Side-Chain Replacements in a Minibinder Against a LytTR-Type Domain

The target is an HTH LytTR-type domain-containing protein, or one domain of it.

Target sequence: MGDIRFFGMKPSGNRGDKSAYVELSIDDLYTIDKYNDTTVAYNTKMGMFLPVNSLEGYNICLEKHGFTNLDTTNVTNLKNIDKVEVTPYGVKVHFADGTYTTASRYKYRQFLKGLPKKPPE

Starting design: HEEEEEGEEEEEERLRRKIDAVSKKIDAIMKEIAKAAREGADSEEIDRLYDKLQSLFDEFKRILNQ

This is the structural model for those sequences.
Amino acid sequence: MGDIRFFGMKPSGNRGDKSAYVELSIDDLYTIDKYNDTTVAYNTKMGMFLPVNSLEGYNICLEKHGFTNLDTTNVTNLKNIDKVEVTPYGVKVHFADGTYTTASRYKYRQFLKGLPKKPPE
Amino acid sequence: HEEEEEGEEEEEERLRRKIDAVSKKIDAIMKEIAKAAREGADSEEIDRLYDKLQSLFDEFKRILNQ
Repeated sequence: MGDIRFFGMKPSGNRGDKSAYVELSIDDLYTIDKYNDTTVAYNTKMGMFLPVNSLEGYNICLEKHGFTNLDTTNVTNLKNIDKVEVTPYGVKVHFADGTYTTASRYKYRQFLKGLPKKPPE
Repeated sequence: HEEEEEGEEEEEERLRRKIDAVSKKIDAIMKEIAKAAREGADSEEIDRLYDKLQSLFDEFKRILNQ
């Protein structure tokens, strides 16, 4: 499987507006996070976008591109992690744009111990 | 402003219908890929399905460029 492309939609846009759609690559993704009770959001190098299509068929590609759940709230692209912050309060996983997601201590031990560490705030 | 708004609404509805139609086809292919992977289909079958998916994404792009 080569480069996998898909479309996202700007959160402020609508399906009737051509400018609302953005072509993305799986490599652009930081995370796929819960957005509200009924949908997820793509957090990417270009910002946050909402799904246009089901991701069901991408499961194979996600696994091949190093995606995993870091806790129950996210699917994270391990290749795009910048630094890991381990504090008494929990584990935060930072991306180059200054955003972060969370990880359980179990997932930290399993996947993240070898990554660069951010000093505690 | 009222005539401009009505024309925009019609154009938006046409675009929405076109996007919805191609999106249904994309979602159907996504389901086929997921099923084939779960059933252990060989890589040639999976690649054929991804080629069909690529064609549908190309159609999606053409709709956006109209």

All structures and binding outcomes here come from prediction, and none is measured.

The 66-residue binder presents two helices to the target. Helix 1 runs from the target loop containing R15 and G16, past the loop containing N53 and S54, to the helix bearing Y58 and I60. Along the way, binder D20 and R38 form salt bridges with target R15 and E56. Helix 2 lays Y50, F57, F60 and L64 across a largely nonpolar surface that includes target I4, F7, Y21 and V52. Each variant is made from, and compared with, the best design so far, called the working design.

1. F60W with Q66I is predicted to be strongly unfavorable for binding. In the working design, F60 of helix 2 rests against target F7, Y21 and V52, while the backbone of terminal Q66 hydrogen-bonds to target K18. The variant cannot be placed reliably on the target. The larger tryptophan ring may crowd the site, although its effect cannot be separated from that of Q66I.

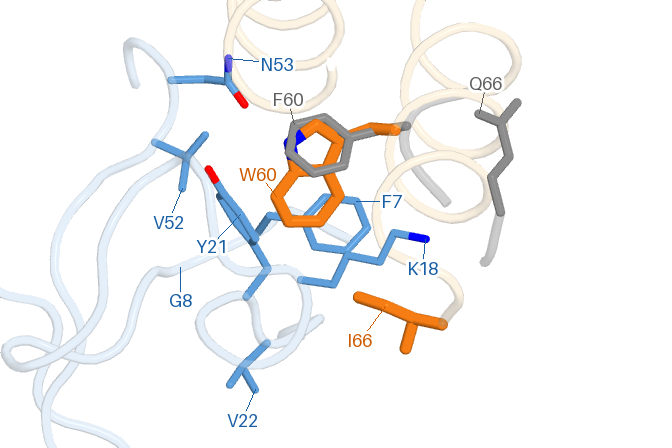
F60W and Q66I laid onto the earlier design's pose near target F7, K18, Y21 and V52, with old side chains gray, new ones orange and target residues blue. In every panel, a dashed line is a polar contact in that particular model; the description keeps to bonds found in a majority of the models.

2. The I26L, A34K, L64M variant has an estimated affinity far below that of the working design. I26 and A34 of helix 1 originally touch target N53 and E56, and L64 of helix 2 meets target F7 and Y21. Lysine might seem a good partner for the glutamate, and the other replacements are conservative, yet no dependable pose emerges. The old contacts do not reveal which change is responsible.

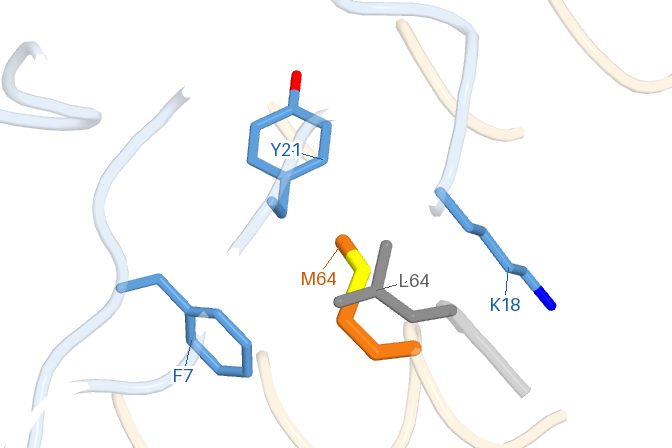
L64M beside target F7, K18 and Y21.

3. With M30W, Y50E and F57T, the binder is expected to bind more readily. In helix 1, M30 touches target G57 and Y58, whereas W30 spreads across target L55, Y58 and C61, a nonpolar patch suited to a broad ring. In helix 2, E50 keeps the tyrosine's contacts with target I4 and C61 but loses its hydrogen bond to the G57 backbone. T57 gives up target F6, stays against R5 and F7, and hydrogen-bonds to the R5 backbone, which phenylalanine's side chain cannot do. Either the new packing or the new bond could contribute. All three replacements enter the working design.

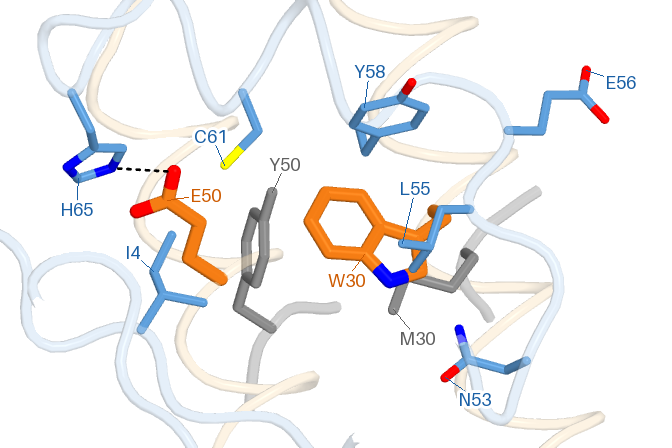
M30W and Y50E among target I4, L55, Y58, C61 and H65.

4. Predicted binding of the S23Y variant is severely impaired. S23, in the middle of helix 1, only grazes target R15, V52 and N53, and with tyrosine there the complex has no well-defined arrangement. Light contact need not mean spare room: the serine probably occupies a gap too narrow for an aromatic ring.

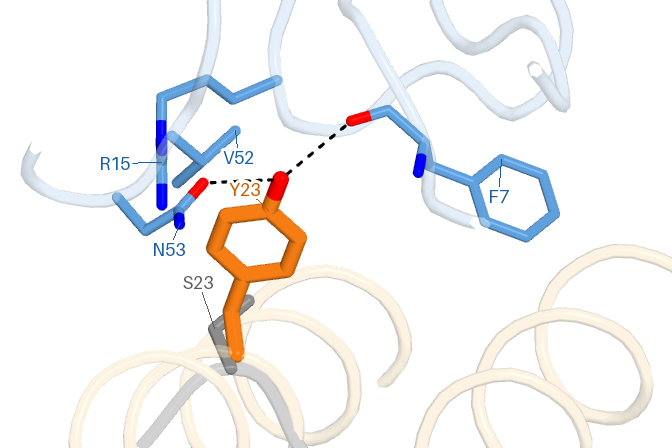
S23Y near target F7, R15, V52 and N53.

5. For K31E with I63F, the computed effect on binding is highly unfavorable. K31 of helix 1 lies against target E56, and I63 of helix 2 brushes target K18. The variant yields no trustworthy pose. Putting one carboxylate beside another may cause repulsion, but the bulkier F63 could also be at fault.

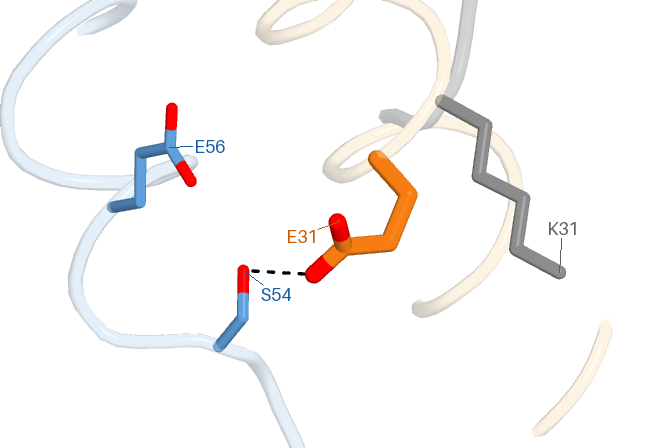
K31E near target S54 and E56.

6. The affinity of the L64W variant is estimated to be much lower than that of the working design. Near the end of helix 2, L64 nestles among target F7, K18 and Y21, whereas the tryptophan variant finds no convincing placement. Both residues are hydrophobic, so the likely difficulty is fitting a large, rigid ring where leucine sits.

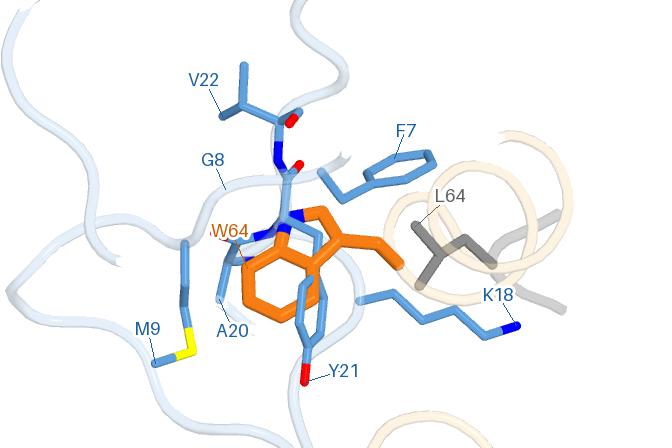
L64W laid onto the earlier design's pose near target F7, M9, K18 and Y21.

7. Carrying A34P and F60Y, the binder is predicted to bind far less readily. A34 makes only glancing contact with target G57 and I60, while F60 sits against target F7, Y21 and V52. The variant's pose is uncertain, and there are two plausible causes. Proline lacks the backbone NH needed within a helix, and tyrosine brings a hydroxyl into a largely nonpolar site.

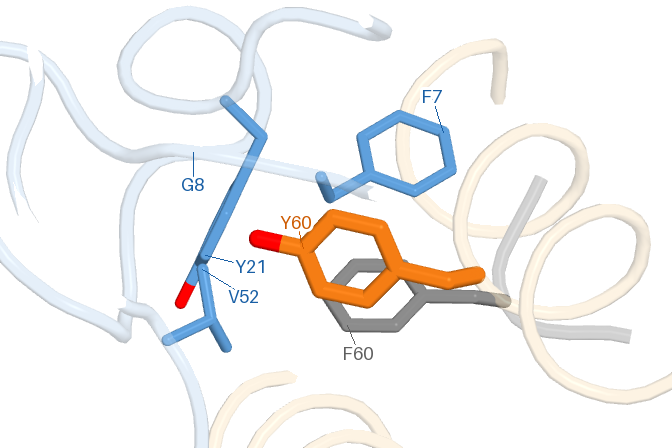
F60Y laid onto the earlier design's pose near target F7, G8, Y21 and V52.

8. Modelled binding is impaired in the A34L, A37Q, E50I variant. L34 makes fuller contact with target I60 than alanine does, Q37 retains contact with that residue, and binder I33 now reaches it too. I50 keeps target C61 but exchanges I4 for M1, and binder K31 loses target E56. The larger side chains on helix 1 may shift how it sits, though no single replacement can be blamed.

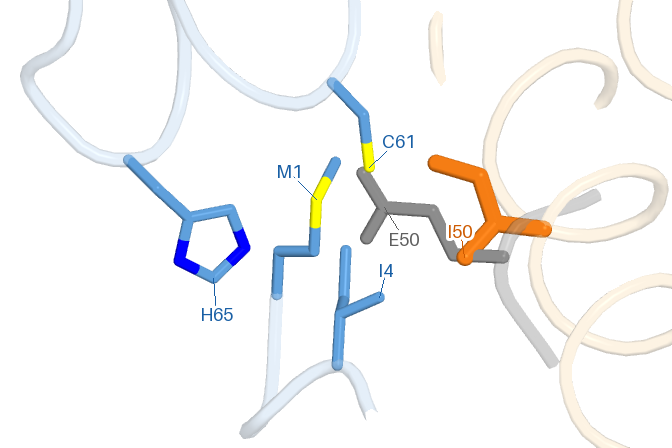
E50I near target M1, I4, C61 and H65.

9. I19V with K61R is predicted to favor binding. The smaller V19 of helix 1 preserves contact with target Y21. In helix 2, R61 keeps the lysine's contact with target F7 and its salt bridge to E23, while approaching the like charge of target R5. Elsewhere, binder W30 trades target Y58 for a hydrogen bond to E56, and binder D27 loses its bond to the target S54 backbone. These mixed changes do not readily explain the gain. Both replacements are carried forward.

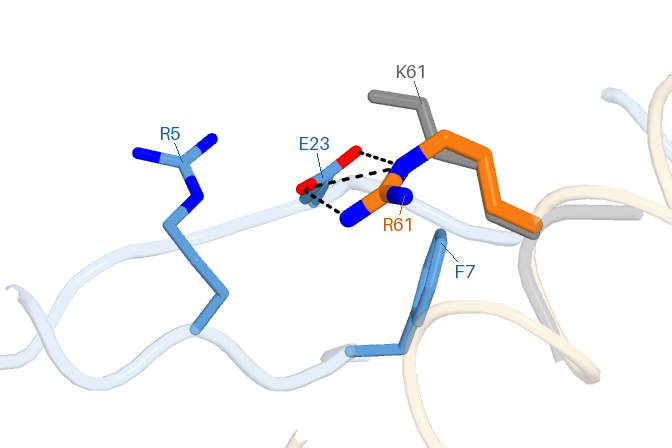
K61R beside target R5, F7 and E23.

10. The D27T variant's estimated affinity exceeds that of the working design. D27, in helix 1, lies against target N53 and L55, whereas T27 rests on target S54 and hydrogen-bonds to its backbone. Binder S23 gains a bond to the target V52 backbone, and W30 returns to target Y58 while releasing E56. A small, neutral hydroxyl side chain appears to seat the helix well against this loop. Aspartate makes the S54 bond in the starting design, however, so that bond may be only part of the explanation. T27 joins the working design.

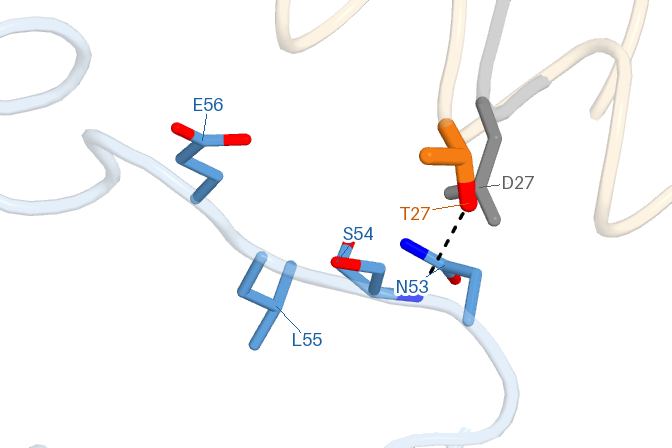
D27T beside target N53, S54, L55 and E56.

11. With L15I, the binder is expected to bind about as before. L15 of helix 1 touches target G16, D17 and K18. Isoleucine keeps G16 and K18 but loses D17, while binder E11 gains a salt bridge to target K18. This site seems to accept either shape of aliphatic side chain. The working design retains leucine.

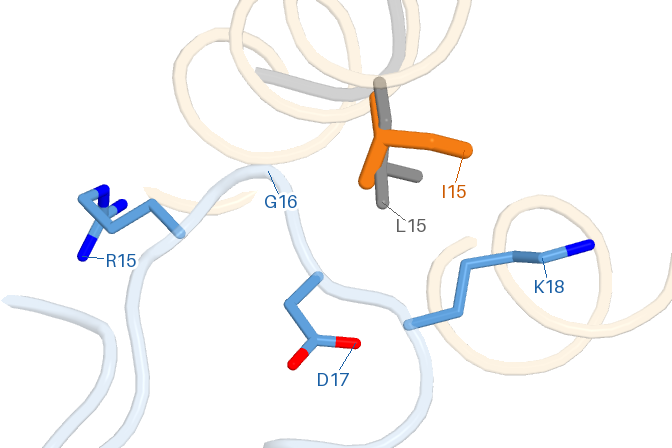
L15I near target R15, G16, D17 and K18.

12. Computed binding of the R16N, S23R, Q54W variant is greatly impaired. N16 replaces arginine's hydrogen bond to target N14 and its packing against R15 and G16 with a bond to the G16 backbone. R23 keeps the bond to the target V52 backbone but brings positive charge close to target R15. In helix 2, W54 still touches target I4 but loses glutamine's bond to the R5 backbone. Binder T27 also parts from target S54. Repulsion and lost hydrogen bonds may both contribute.

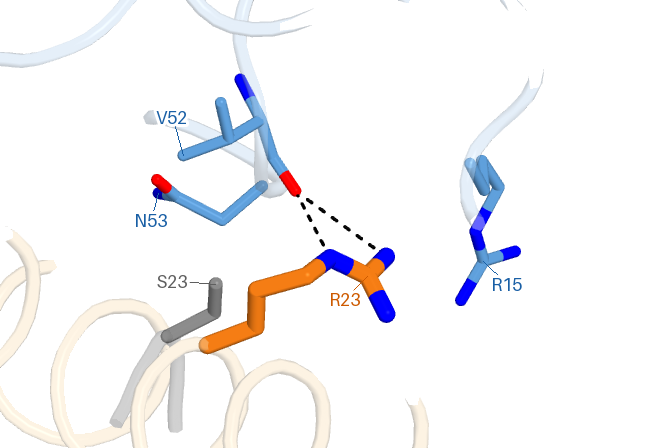
S23R beside target R15, V52 and N53.

13. The predicted effect of I26M on binding is essentially neutral. Methionine takes over isoleucine's contact with target N53. Nearby, binder A34 gains target E56, I33 loses target C61, and E50 shifts from target I4 to C61. A flexible nonpolar side chain apparently serves about as well as the branched one, and the working design keeps I26.

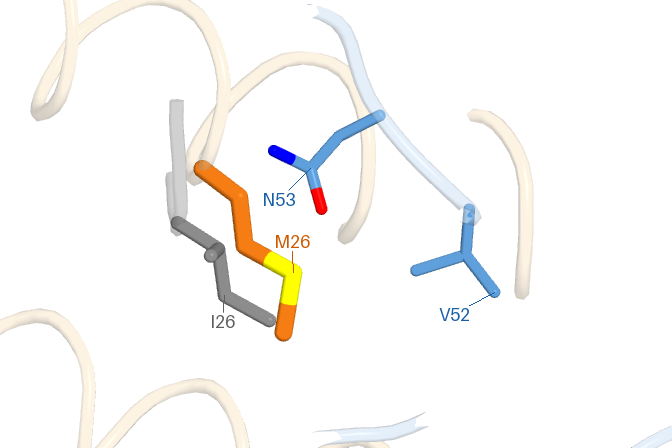
I26M beside target V52 and N53.

14. The E11R, L15I variant has an estimated affinity close to that of the working design. Neither glutamate nor arginine at position 11 makes lasting contact with the target, which probably explains why the charge reversal is tolerated. I15 again touches target G16 and K18 without D17, and binder R16 loses its packing against target G16. Neither replacement is kept.

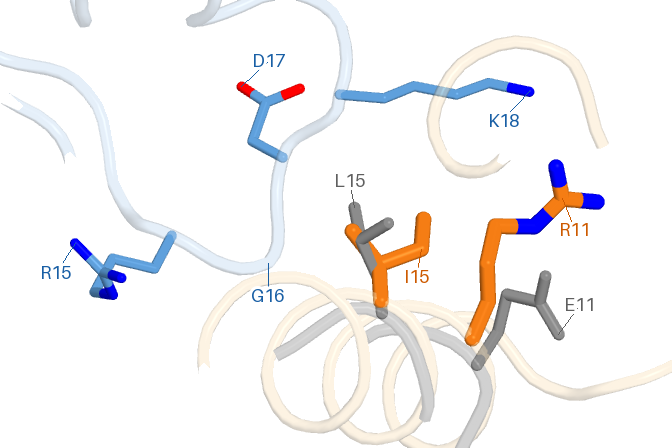
L15I and E11R near target R15, G16, D17 and K18.

15. With S23T, T27D and I29V in helix 1, the binder is predicted to bind less readily. T23 touches target N53 but lacks serine's bond to the V52 backbone. D27 keeps the bond to the target S54 backbone and adds one to N53, while position 29 has no persistent contact in either form. Undoing D27T plausibly contributes, given variant 10, even though aspartate is well connected here. The extra methyl group at position 23 may also matter.

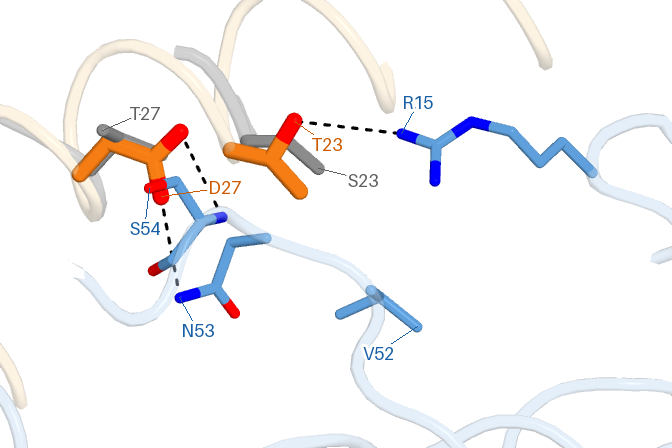
S23T and T27D beside target R15, V52, N53 and S54.

16. Modelled binding is practically unchanged in the I33V, D47G variant. V33 preserves isoleucine's contact with target C61, and glycine removes only a marginal contact between helix 2 and target M1. Binder E50 gains packing against target H65, while S23 loses target V52 and N53. The serine's hydrogen bond therefore seems dispensable in this setting. The working design stays as it is.

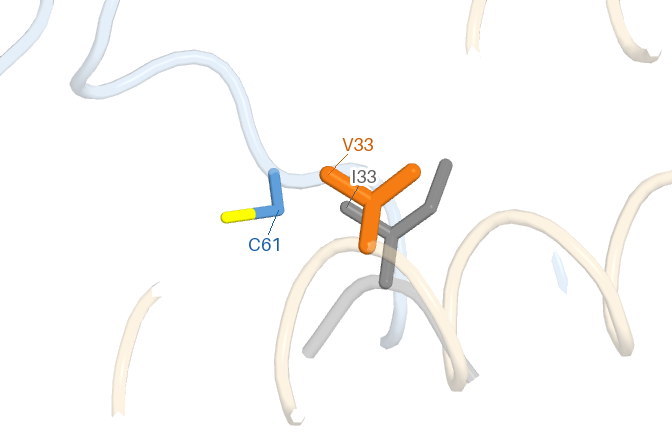
I33V beside target C61.

17. V19W with T27D is computed to be very unfavorable for binding. In the working design, V19 meets target Y21 and T27 bonds to the target S54 backbone, but the variant has no credible pose. Other designs with D27 do settle on the target, so crowding by tryptophan is the stronger suspect, although it is not tested alone.

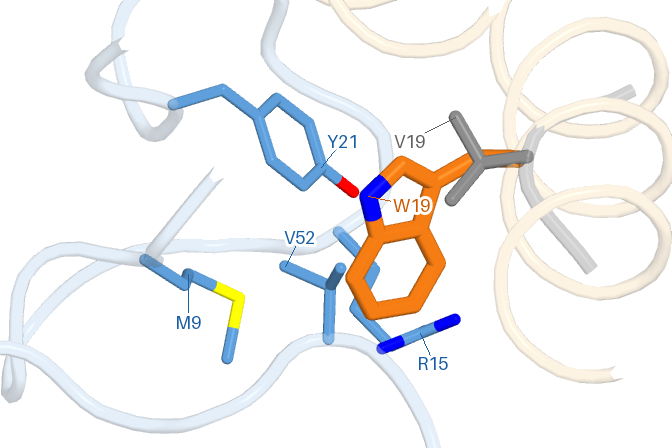
V19W laid onto the earlier design's pose near target M9, R15, Y21 and V52.

18. The estimated affinity of the L15K, Q66T variant falls far below that of the working design. L15 lies along target G16, D17 and K18, and Q66 only skims K18. No reliable placement is found for the variant. Since isoleucine is tolerated at position 15, the problem may be a positive charge near target K18, but an effect of Q66T cannot be excluded.

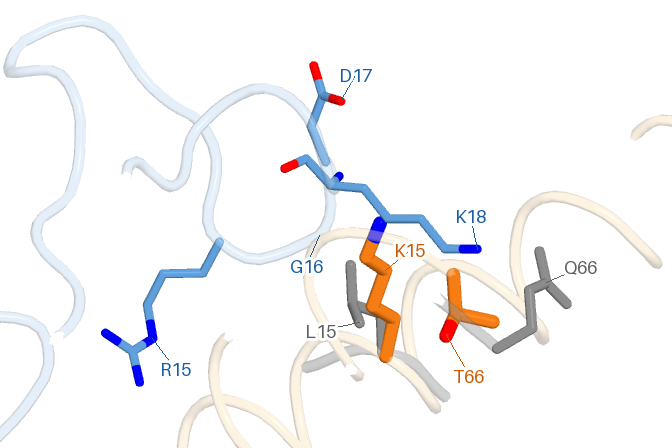
L15K and Q66T laid onto the earlier design's pose near target R15, G16, D17 and K18.

The best design overall is variant 10, which carries I19V, D27T, M30W, Y50E, F57T and K61R. Its interface is modelled with confidence, and it is predicted to bind far better than the starting design.

Final design: HEEEEEGEEEEEERLRRKVDAVSKKITAIWKEIAKAAREGADSEEIDRLEDKLQSLTDEFRRILNQ

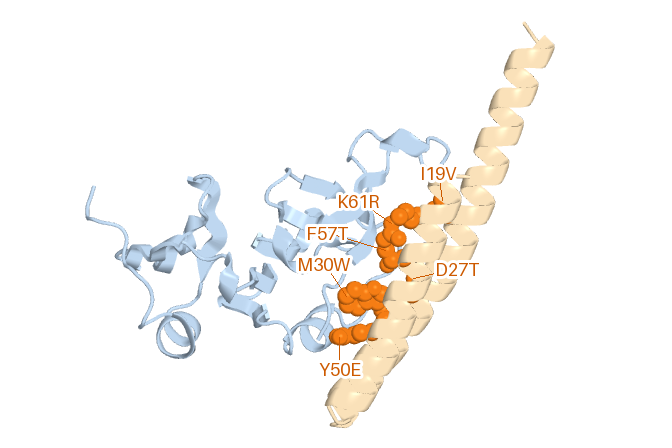
The whole final complex, with the target pale blue, the binder pale orange and side chains that differ from the start as orange spheres.

Against this target, the predictions favor nonpolar side chains of well-matched size, with small polar groups where the target's backbone is within reach. On helix 1, the favored design has a broad aromatic residue, W30, against target L55, Y58, C61 and L62. It has a small residue at position 23, threonine at 27 beside target S54, and valine at 19 against target Y21, while D20 pairs with target R15. On helix 2, F60 and L64 cover target F7 and Y21, Q54 and T57 hydrogen-bond to the target R5 backbone, E50 bonds to target H65, and R61 pairs with target E23. Of the replacements adopted, only D27T is tested alone, so the others are supported as groups. Binder positions 15, 26 and 33 accept the similar nonpolar residues tried in variants 11, 13 and 16.

The predictions argue most directly against large aromatic rings at binder positions 23 and 64. Combined replacements also suggest avoiding larger rings at 19 and 60, proline within helix 1, added bulk at 34 and 37, positive charge at 15 and 23 near target K18 and R15, and negative charge at 31 beside target E56.